Nanobody mutations against a Providencia winged helix-turn-helix protein

The target was a winged helix-turn-helix domain-containing protein from Providencia, possibly just one domain of it. Its site was mostly helical, mixing hydrophobic and polar side chains, with a short strand and a loop alongside.

Target sequence: MTDLPTVQNLMDNIDYNEKESMILLSGNVVYNPLKRTLSREKNVVNLSENESCLLKLLLIKTNSKREVMYEIWEKRGTIVTESSYYKLVRQLRQSFKKVDSMKI

Starting nanobody: QVQLVESGGGLVQAEGSLRLSCLVSGDIDDNHTMGWYRQAPGKQREFVARITFFGILIYADSVRGRFTISKDNSKKTLYLQMGSLQPEDTAVYYCRLDFDRDYWGQGTQVTVSS

Modelled complex:
């Protein structure tokens, strides 16, 4: 198999096979959930654990703020405020901007 | 208060094209995700396309290559350009926005005749 799986292909197989470690997003950005990286051409950006978790949630389905806060923090016993959510969203957005604008 | 109003639905022949619009009213920031869902008679609502707050476009396999999602921030409008339409695309199409909570439009009917 010469092509990377798309988001939709992995959404259809989310509980099936963890051997696929890379997901092709639009804009030729590749997400590696195992390494927690975004890459485009030669540019690589590392994601925090929470950024990677947020990205996975948003790729699978649309999530409200409350759903995200539950999945990332409250499910694991951490109580946070909405400011934590907005900070995380901002961090992930910045990571995508970095992979898009980084040059060698 | 955020509201979503879909438009652009109608009757179209198979292999035809149609463009749906979703106007967003109310105060929102840039940290939102928008998308399109559809519901055919007797079926559950299904995902069609999404554009994330980081600019990634996601499509259901059934529409990939035929539909294009886009957003015009100056007009506060989400679009779905639908091409190569087939009778199986017949459904009510809903706009969705995820911001501080989830918001849905009332839907617009798309009917594709064979």
């Amino acid at each position: 198999m010469t092509d990377l799986p798309t988001v939709q292909n992995l959404m259809d197989n989310i509980d099936y096979n963890e051997k696929e470690s890379m997901i092709l997003l639009s804009g030729n950005v590749v997400y590696n959930p195992l390494k927690r990286t975004l890459s485009r051409e030669k540019n690589v950006v590392n994601l925090s654990e929470n950024e990677s978790c947020l990205l996975k949630l948003l790729l699978i389905k649309t999530n409200s703020k409350r759903e995200v806060m539950y999945e990332i923090w409250e499910k694991r016993g951490t109580i946070v405020t909405e400011s934590s959510y907005y900070k995380l969203v901002r961090q992930l957005r910045q990571s995508f901007k970095k992979v898009d604008s980084m040059k060698i | 208060q955020v509201q979503l109003v879909e438009s652009g639905g109608g009757l179209v022949q198979a292999e035809g094209s149609l463009r749906l619009s979703c106007l967003v009213s109310g105060d929102i920031d840039d940290n939102h995700t928008m998308g399109w869902y559809r519901q055919a008679p007797g079926k559950q609502r299904e995902f069609v396309a999404r554009i994330t707050f980081f600019g990634i476009l996601i499509y259901a396999d059934s529409v990939r290559g035929r539909f294009t999602i886009s957003k015009d921030n100056s007009k506060k409008t989400l679009y779905l350009q639908m091409g190569s339409l087939q009778p199986e695309d017949t459904a009510v199409y809903y706009c969705r926005l995820d911001f501080d909570r989830d918001y849905w439009g009332q839907g617009t009917q798309v009917t594709v005749s064979s």

Numbering runs sequentially along each chain, without an antibody scheme. All structures and binding effects came from computing and assessing modelled interfaces, and none was measured. Each round mutated the best nanobody so far, the parent sequence.

Round 1. D29A trimmed a CDR1 aspartate that grazed the target's Y86. It came out behind in the prediction, with no reliable binding pose. So faint a contact does not explain the loss.

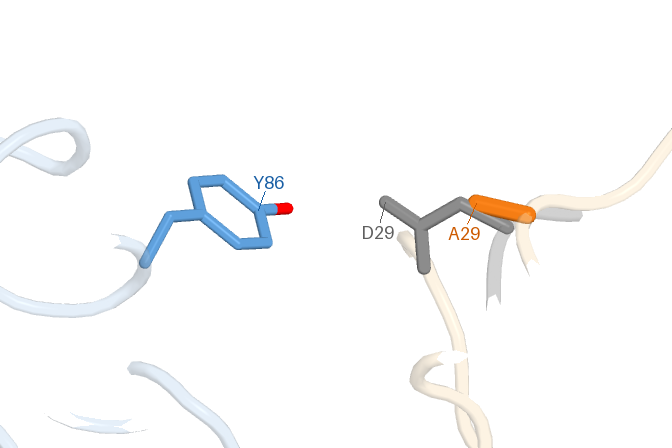
D29A near Y86, with the old side chain gray, the new one orange and target residues blue. Dashes in these pictures mark polar contacts in a single prediction; the text follows the consensus of the predictions, so the two can differ.

Round 2. F99L replaced a CDR3 ring that brushed the target's K65 and Y85. Predicted binding was about unchanged. Leucine just reached the target's S64 and K65, suggesting that the ring had contributed little.

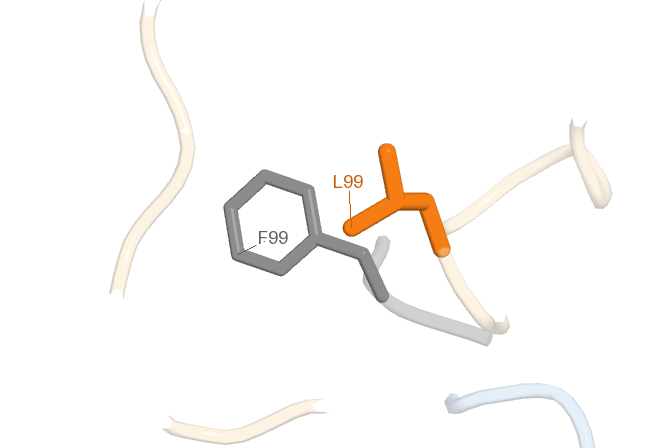
F99L, with no target residue close enough to draw.

Round 3. D30A changed a CDR1 residue whose backbone hydrogen-bonded to the target's R93, while D98G removed a CDR3 side chain resting on the target's T62 and N63. The pair drew level in silico. The backbone bond survived, needing no particular side chain, and new packing of the binder's T33 on T62 may have offset glycine's weaker contact.

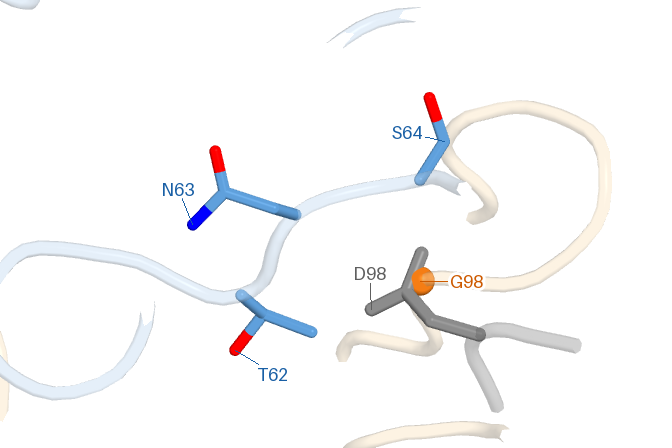
D98G beside the target's T62, N63 and S64.

Round 4. F54S, I56Y and F99L came together. In CDR2, F54 had lain against the target's L55, L58, L92 and F96, and I56 against its L25 and F96; F99 was peripheral. The combination was predicted to impair binding and gave no dependable pose. A small, polar serine probably suited that hydrophobic patch poorly, though it was not tested alone.

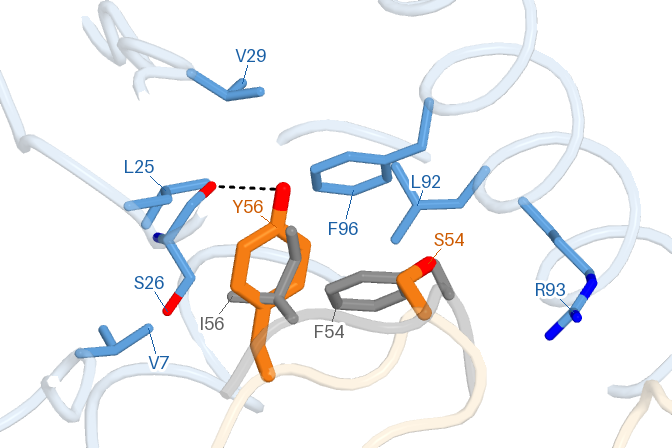
I56Y and F54S with target residues including L25, L92 and F96.

Round 5. R50L and D98W altered residues facing the target's loop. The CDR2 arginine had hydrogen-bonded to the target's T62 and L59 backbone and leaned on K61, while D98 met T62 and N63. The mutant underperformed in silico and could not be placed with confidence. Lost hydrogen bonds or tryptophan's bulk could have been responsible.

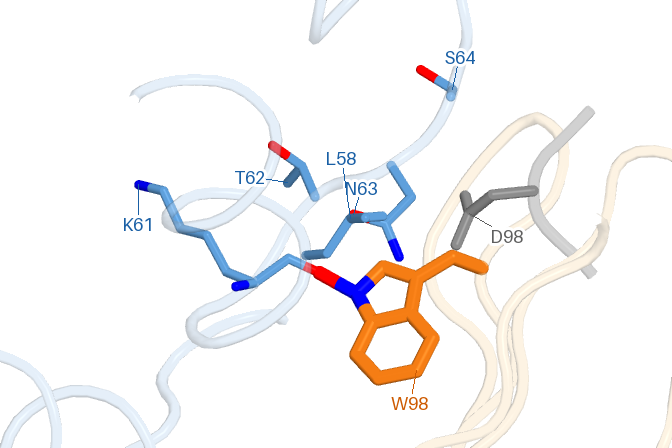
D98W beside the target's K61, T62, N63 and S64.

Round 6. F53E changed a CDR2 ring lying on the target's L58, V89 and R93, and R96Y a CDR3 arginine against its T62. Together they were predicted to destabilize the complex, and no convincing pose emerged. Burying a charge beside leucine and valine may have been costly, but the mutations were not separated.

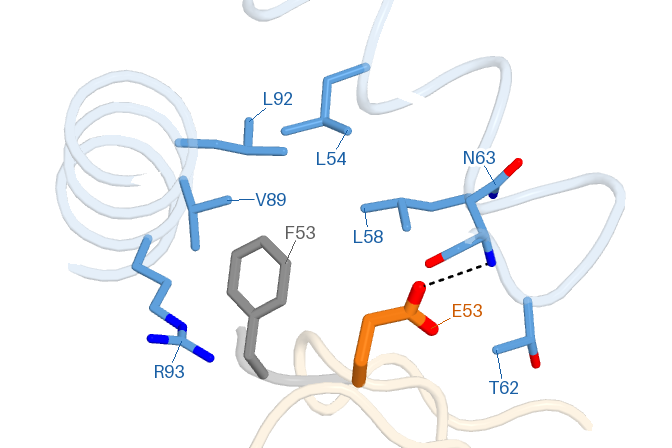
F53E among target residues including L58, V89 and R93.

Round 7. D98E lengthened the acid on the target's T62 and N63, and D100T replaced a CDR3 acid at the fringe of its K65. This pair fell behind in the prediction. The pose was uncertain, and the contacts offered no clear cause.

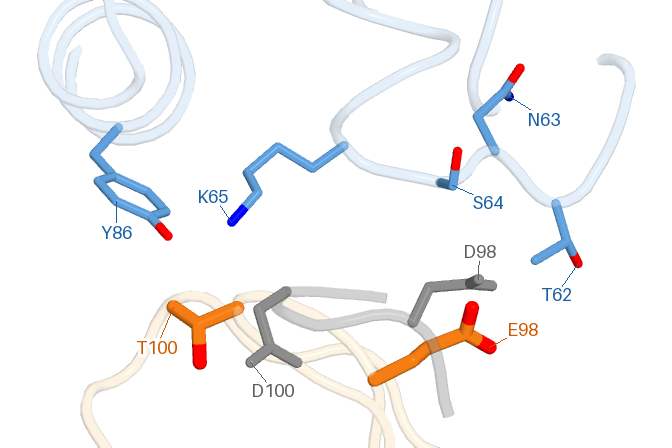
D98E and D100T near the target's T62, N63, S64 and K65.

Round 8. D30E and N31T changed CDR1 residues that hydrogen-bonded to the target's R93, with N31 also touching its V89. Predicted binding held steady. Glutamate formed a salt bridge with R93, while threonine lost the hydrogen bond and settled on the target's Y86 and V89, perhaps an even trade.

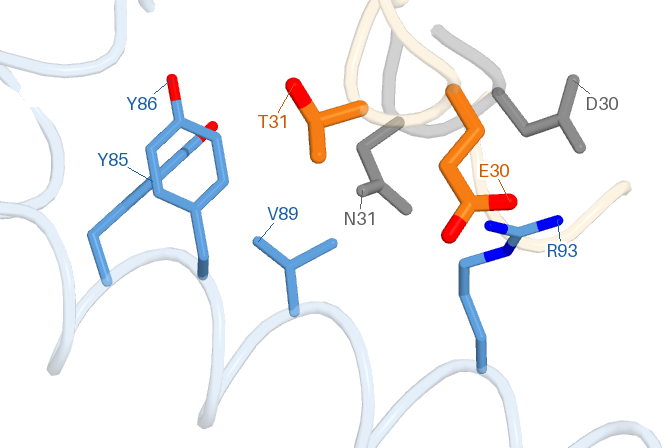
N31T and D30E with the target's Y85, Y86, V89 and R93.

Round 9. F54G, on its own, removed the ring from the target's L55, L58, L92 and F96. It was predicted to impair binding, leaving no trustworthy pose. Glycine probably left this hydrophobic patch unfilled and may have loosened CDR2.

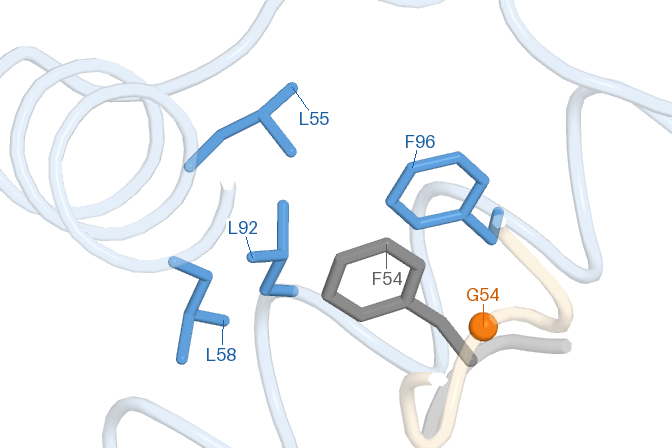
F54G facing the target's L55, L58, L92 and F96.

Round 10. R50Y replaced the arginine that hydrogen-bonded to the target's T62 and L59 backbone. It underperformed in silico, without a well-defined pose. Tyrosine, like leucine earlier, probably could not match arginine's reach and hydrogen-bond donors.

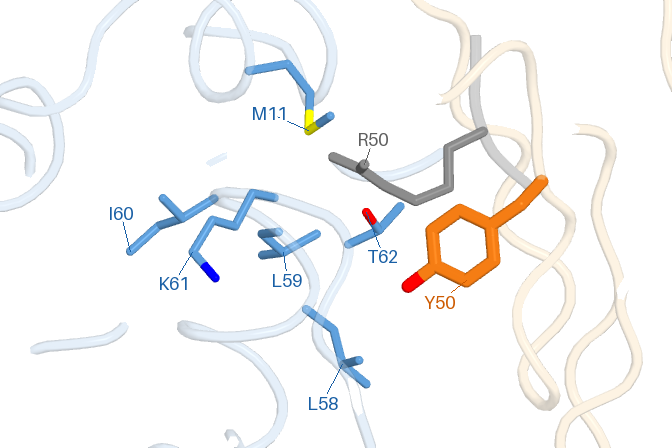
R50Y near the target's L59, K61 and T62.

Round 11. I56L rebranched the side chain against the target's L25 and F96. The prediction hardly moved. Leucine kept L25 but lost F96, and the binder's F54 gained contact with the target's R93. Either aliphatic shape seemed acceptable. The starting nanobody remained the parent sequence.

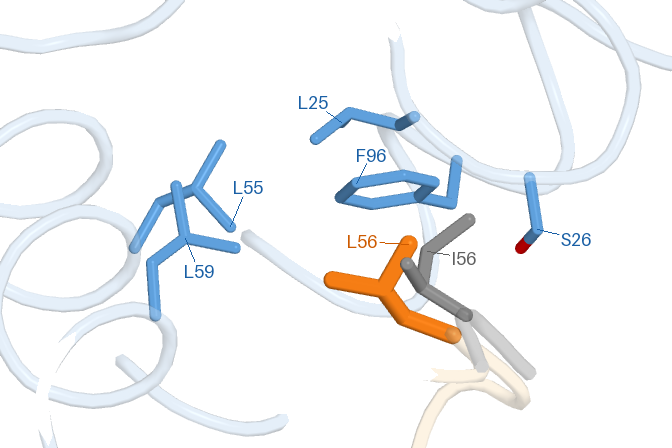
I56L with target residues including L25 and F96.

Round 12. F53L put a smaller hydrophobe where the ring had met the target's L58, V89 and R93. It came out far ahead in the prediction and became the parent sequence. Leucine kept L58, V89 and the backbone hydrogen bond to R93. The binder's neighboring F54 left the target's L55 and gained its L54, V89 and R93, while the binder's D61 no longer sat near the like-charged target D12. The smaller residue probably let CDR2 seat more snugly.

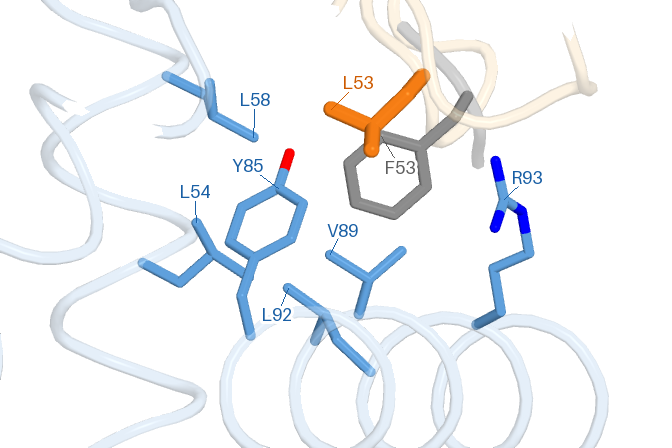
F53L among the target's L54, L58, V89 and R93.

Round 13. L53W enlarged the residue now resting on the target's L58 and V89. It was predicted to destabilize the complex greatly, and no credible pose remained. With leucine ahead of phenylalanine and tryptophan far behind leucine, space here appeared limited.

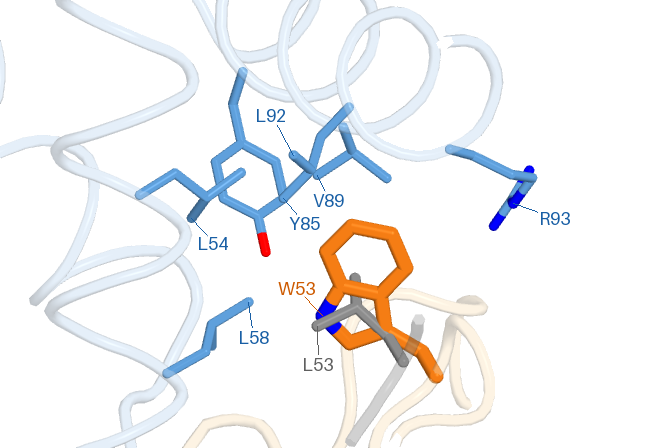
L53W among the target's L54, L58, V89 and R93.

Round 14. G55D added a side chain where CDR2 skimmed the target's S26. It outperformed the parent sequence in silico and was kept. Aspartate still only skimmed S26, and the binder's I58 lost contact with the target's M11, so the contacts did not explain the gain.

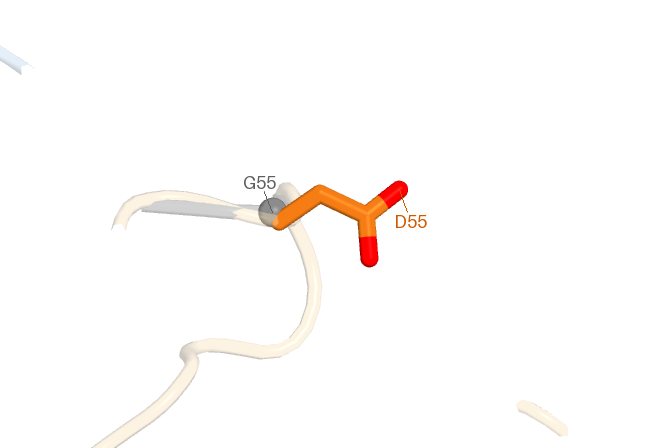
G55D, with no target residue near enough to draw.

Round 15. D30E was paired with L57Y in CDR2. The old residues had made backbone hydrogen bonds to the target's R93 and S26, respectively, and L57 also lay against S26. The pair was predicted to improve binding, and both were carried forward. Those bonds persisted, tyrosine gave up the packing, and the binder's R50 gained packing on the target's T62. Neither mutation could be credited alone.

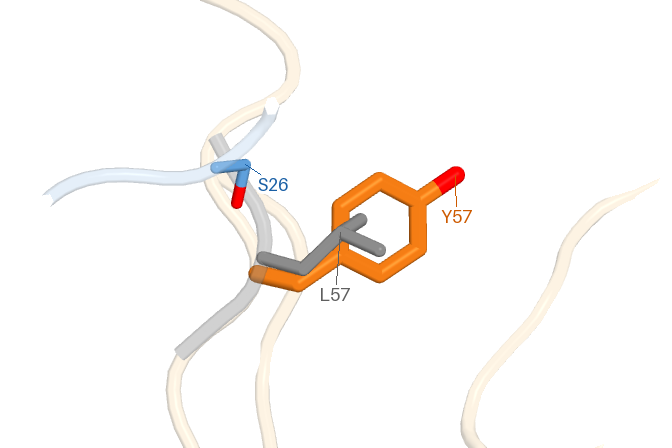
L57Y beside the target's S26.

Round 16. N31V, Y57L and F99Y came together. N31 had hydrogen-bonded to the target's R93, Y57's backbone to its S26, and F99's backbone to that of its K65. The set came out behind in the prediction. Both backbone bonds remained, and valine traded the R93 bond for packing on the target's Y85, Y86 and V89. The binder's D29 and E30 gained polar contacts, but its F54 lost the target's V89 and R93, which may have outweighed them.

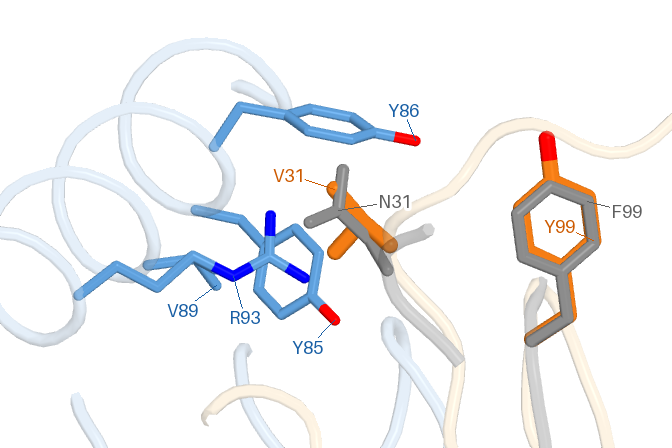
N31V and F99Y with the target's Y85, Y86, V89 and R93.

Round 17. N31V and F99Y were combined with F54L, leaving Y57 in place. N31 and F99 had bonded as before, and F54 had spanned the target's L54, L58, V89, L92, R93 and F96. This set was predicted to stabilize the complex and became the parent sequence. The new leucine held the target's L58, L92 and F96, valine again covered Y85, Y86 and V89, and the binder's D29 hydrogen-bonded to Y86. The contrast with round 16 pointed to F54L, retaining Y57, or both.

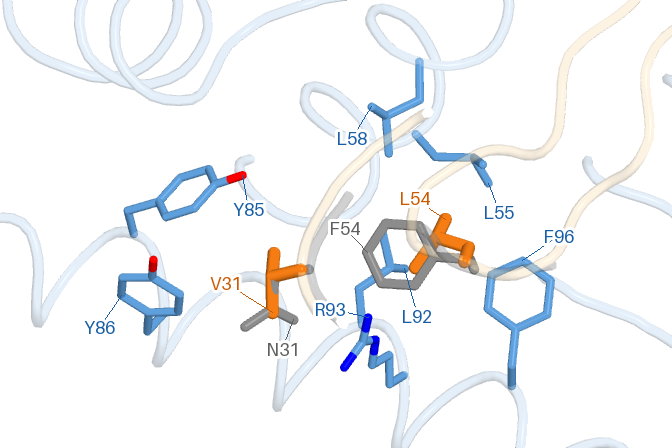
F54L and N31V with target residues including L58, Y86, L92 and F96.

Round 18. E30Q neutralized the glutamate now salt-bridged to the target's R93. Alongside it, T33L in CDR1 and T52V in CDR2 changed threonines that lightly touched the target's L58. The mutant underperformed badly in silico. The pose shifted, glutamine held R93 only through a backbone bond, and the other new residues found no stable contact. The binder's D29 also left the target's Y86. Since D30A had been tolerated in round 3, lost charge may not have been the whole cause.

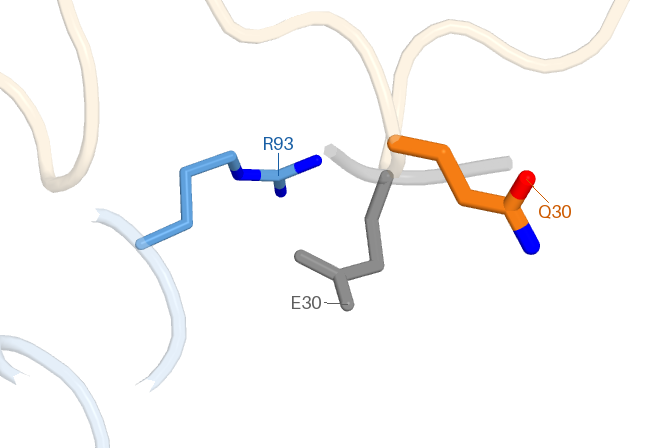
E30Q and the target's R93, with the old binder laid onto the new pose.

Round 19. D102N neutralized a CDR3 aspartate at the edge of the target's S64. It tied in the prediction and was not kept. Asparagine hydrogen-bonded to the target's E67, but the binder's R50 lost a bond to the target's L58 backbone, so the changes may have cancelled.

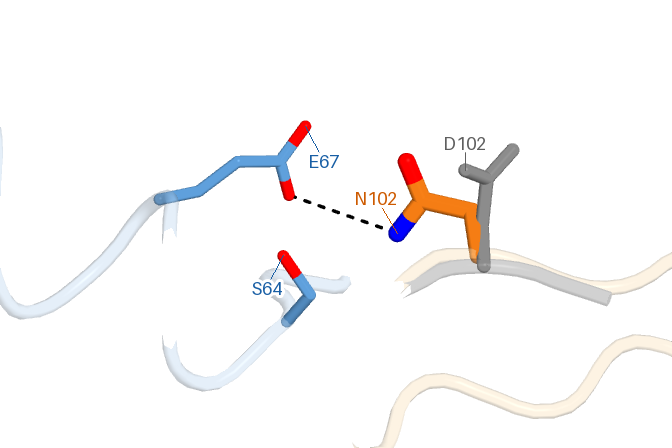
D102N near the target's S64 and E67.

The best design overall was that of round 17, carrying D30E, N31V, F53L, F54L, G55D, L57Y and F99Y. It came out far ahead of the start in the prediction, with a confidently modelled interface.

Final nanobody: QVQLVESGGGLVQAEGSLRLSCLVSGDIDEVHTMGWYRQAPGKQREFVARITLLDIYIYADSVRGRFTISKDNSKKTLYLQMGSLQPEDTAVYYCRLDYDRDYWGQGTQVTVSS

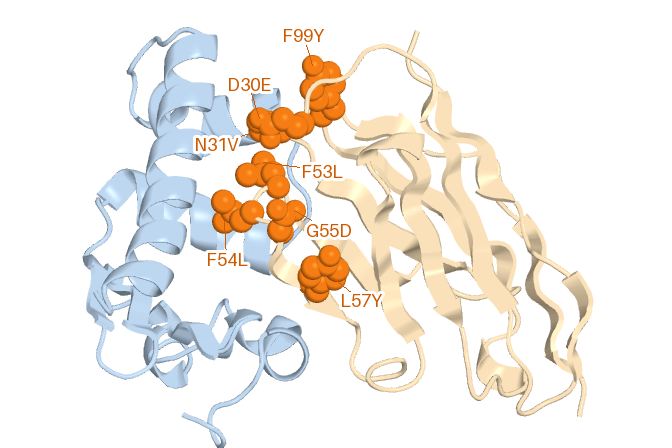
The final complex, with the target pale blue, the binder pale orange and side chains that differ from the start as orange spheres.

The predictions favored an interface centered on mid-sized hydrophobes in CDR2. Binder position 53 did best with leucine against the target's L58 and V89, position 54 took leucine or phenylalanine against its L92 and F96, and isoleucines at 56 and 58 extended the patch to its L59 and V7. Arginine was preferred at binder position 50, donating hydrogen bonds to the target's backbone.

Around this core, the favored CDR1 offered D29 to the target's Y86, E30 to its R93 and V31 to its Y85, Y86 and V89, while CDR3 met the target's T62 to K65 stretch. The binder's D55 and Y57 accompanied predicted gains without a clear contact explanation.

The predictions argued against tryptophan at binder position 53, glycine at 54, tyrosine at 50 and alanine at 29. Glutamate at 53 and serine at 54 were also suspect, though tested only in combination.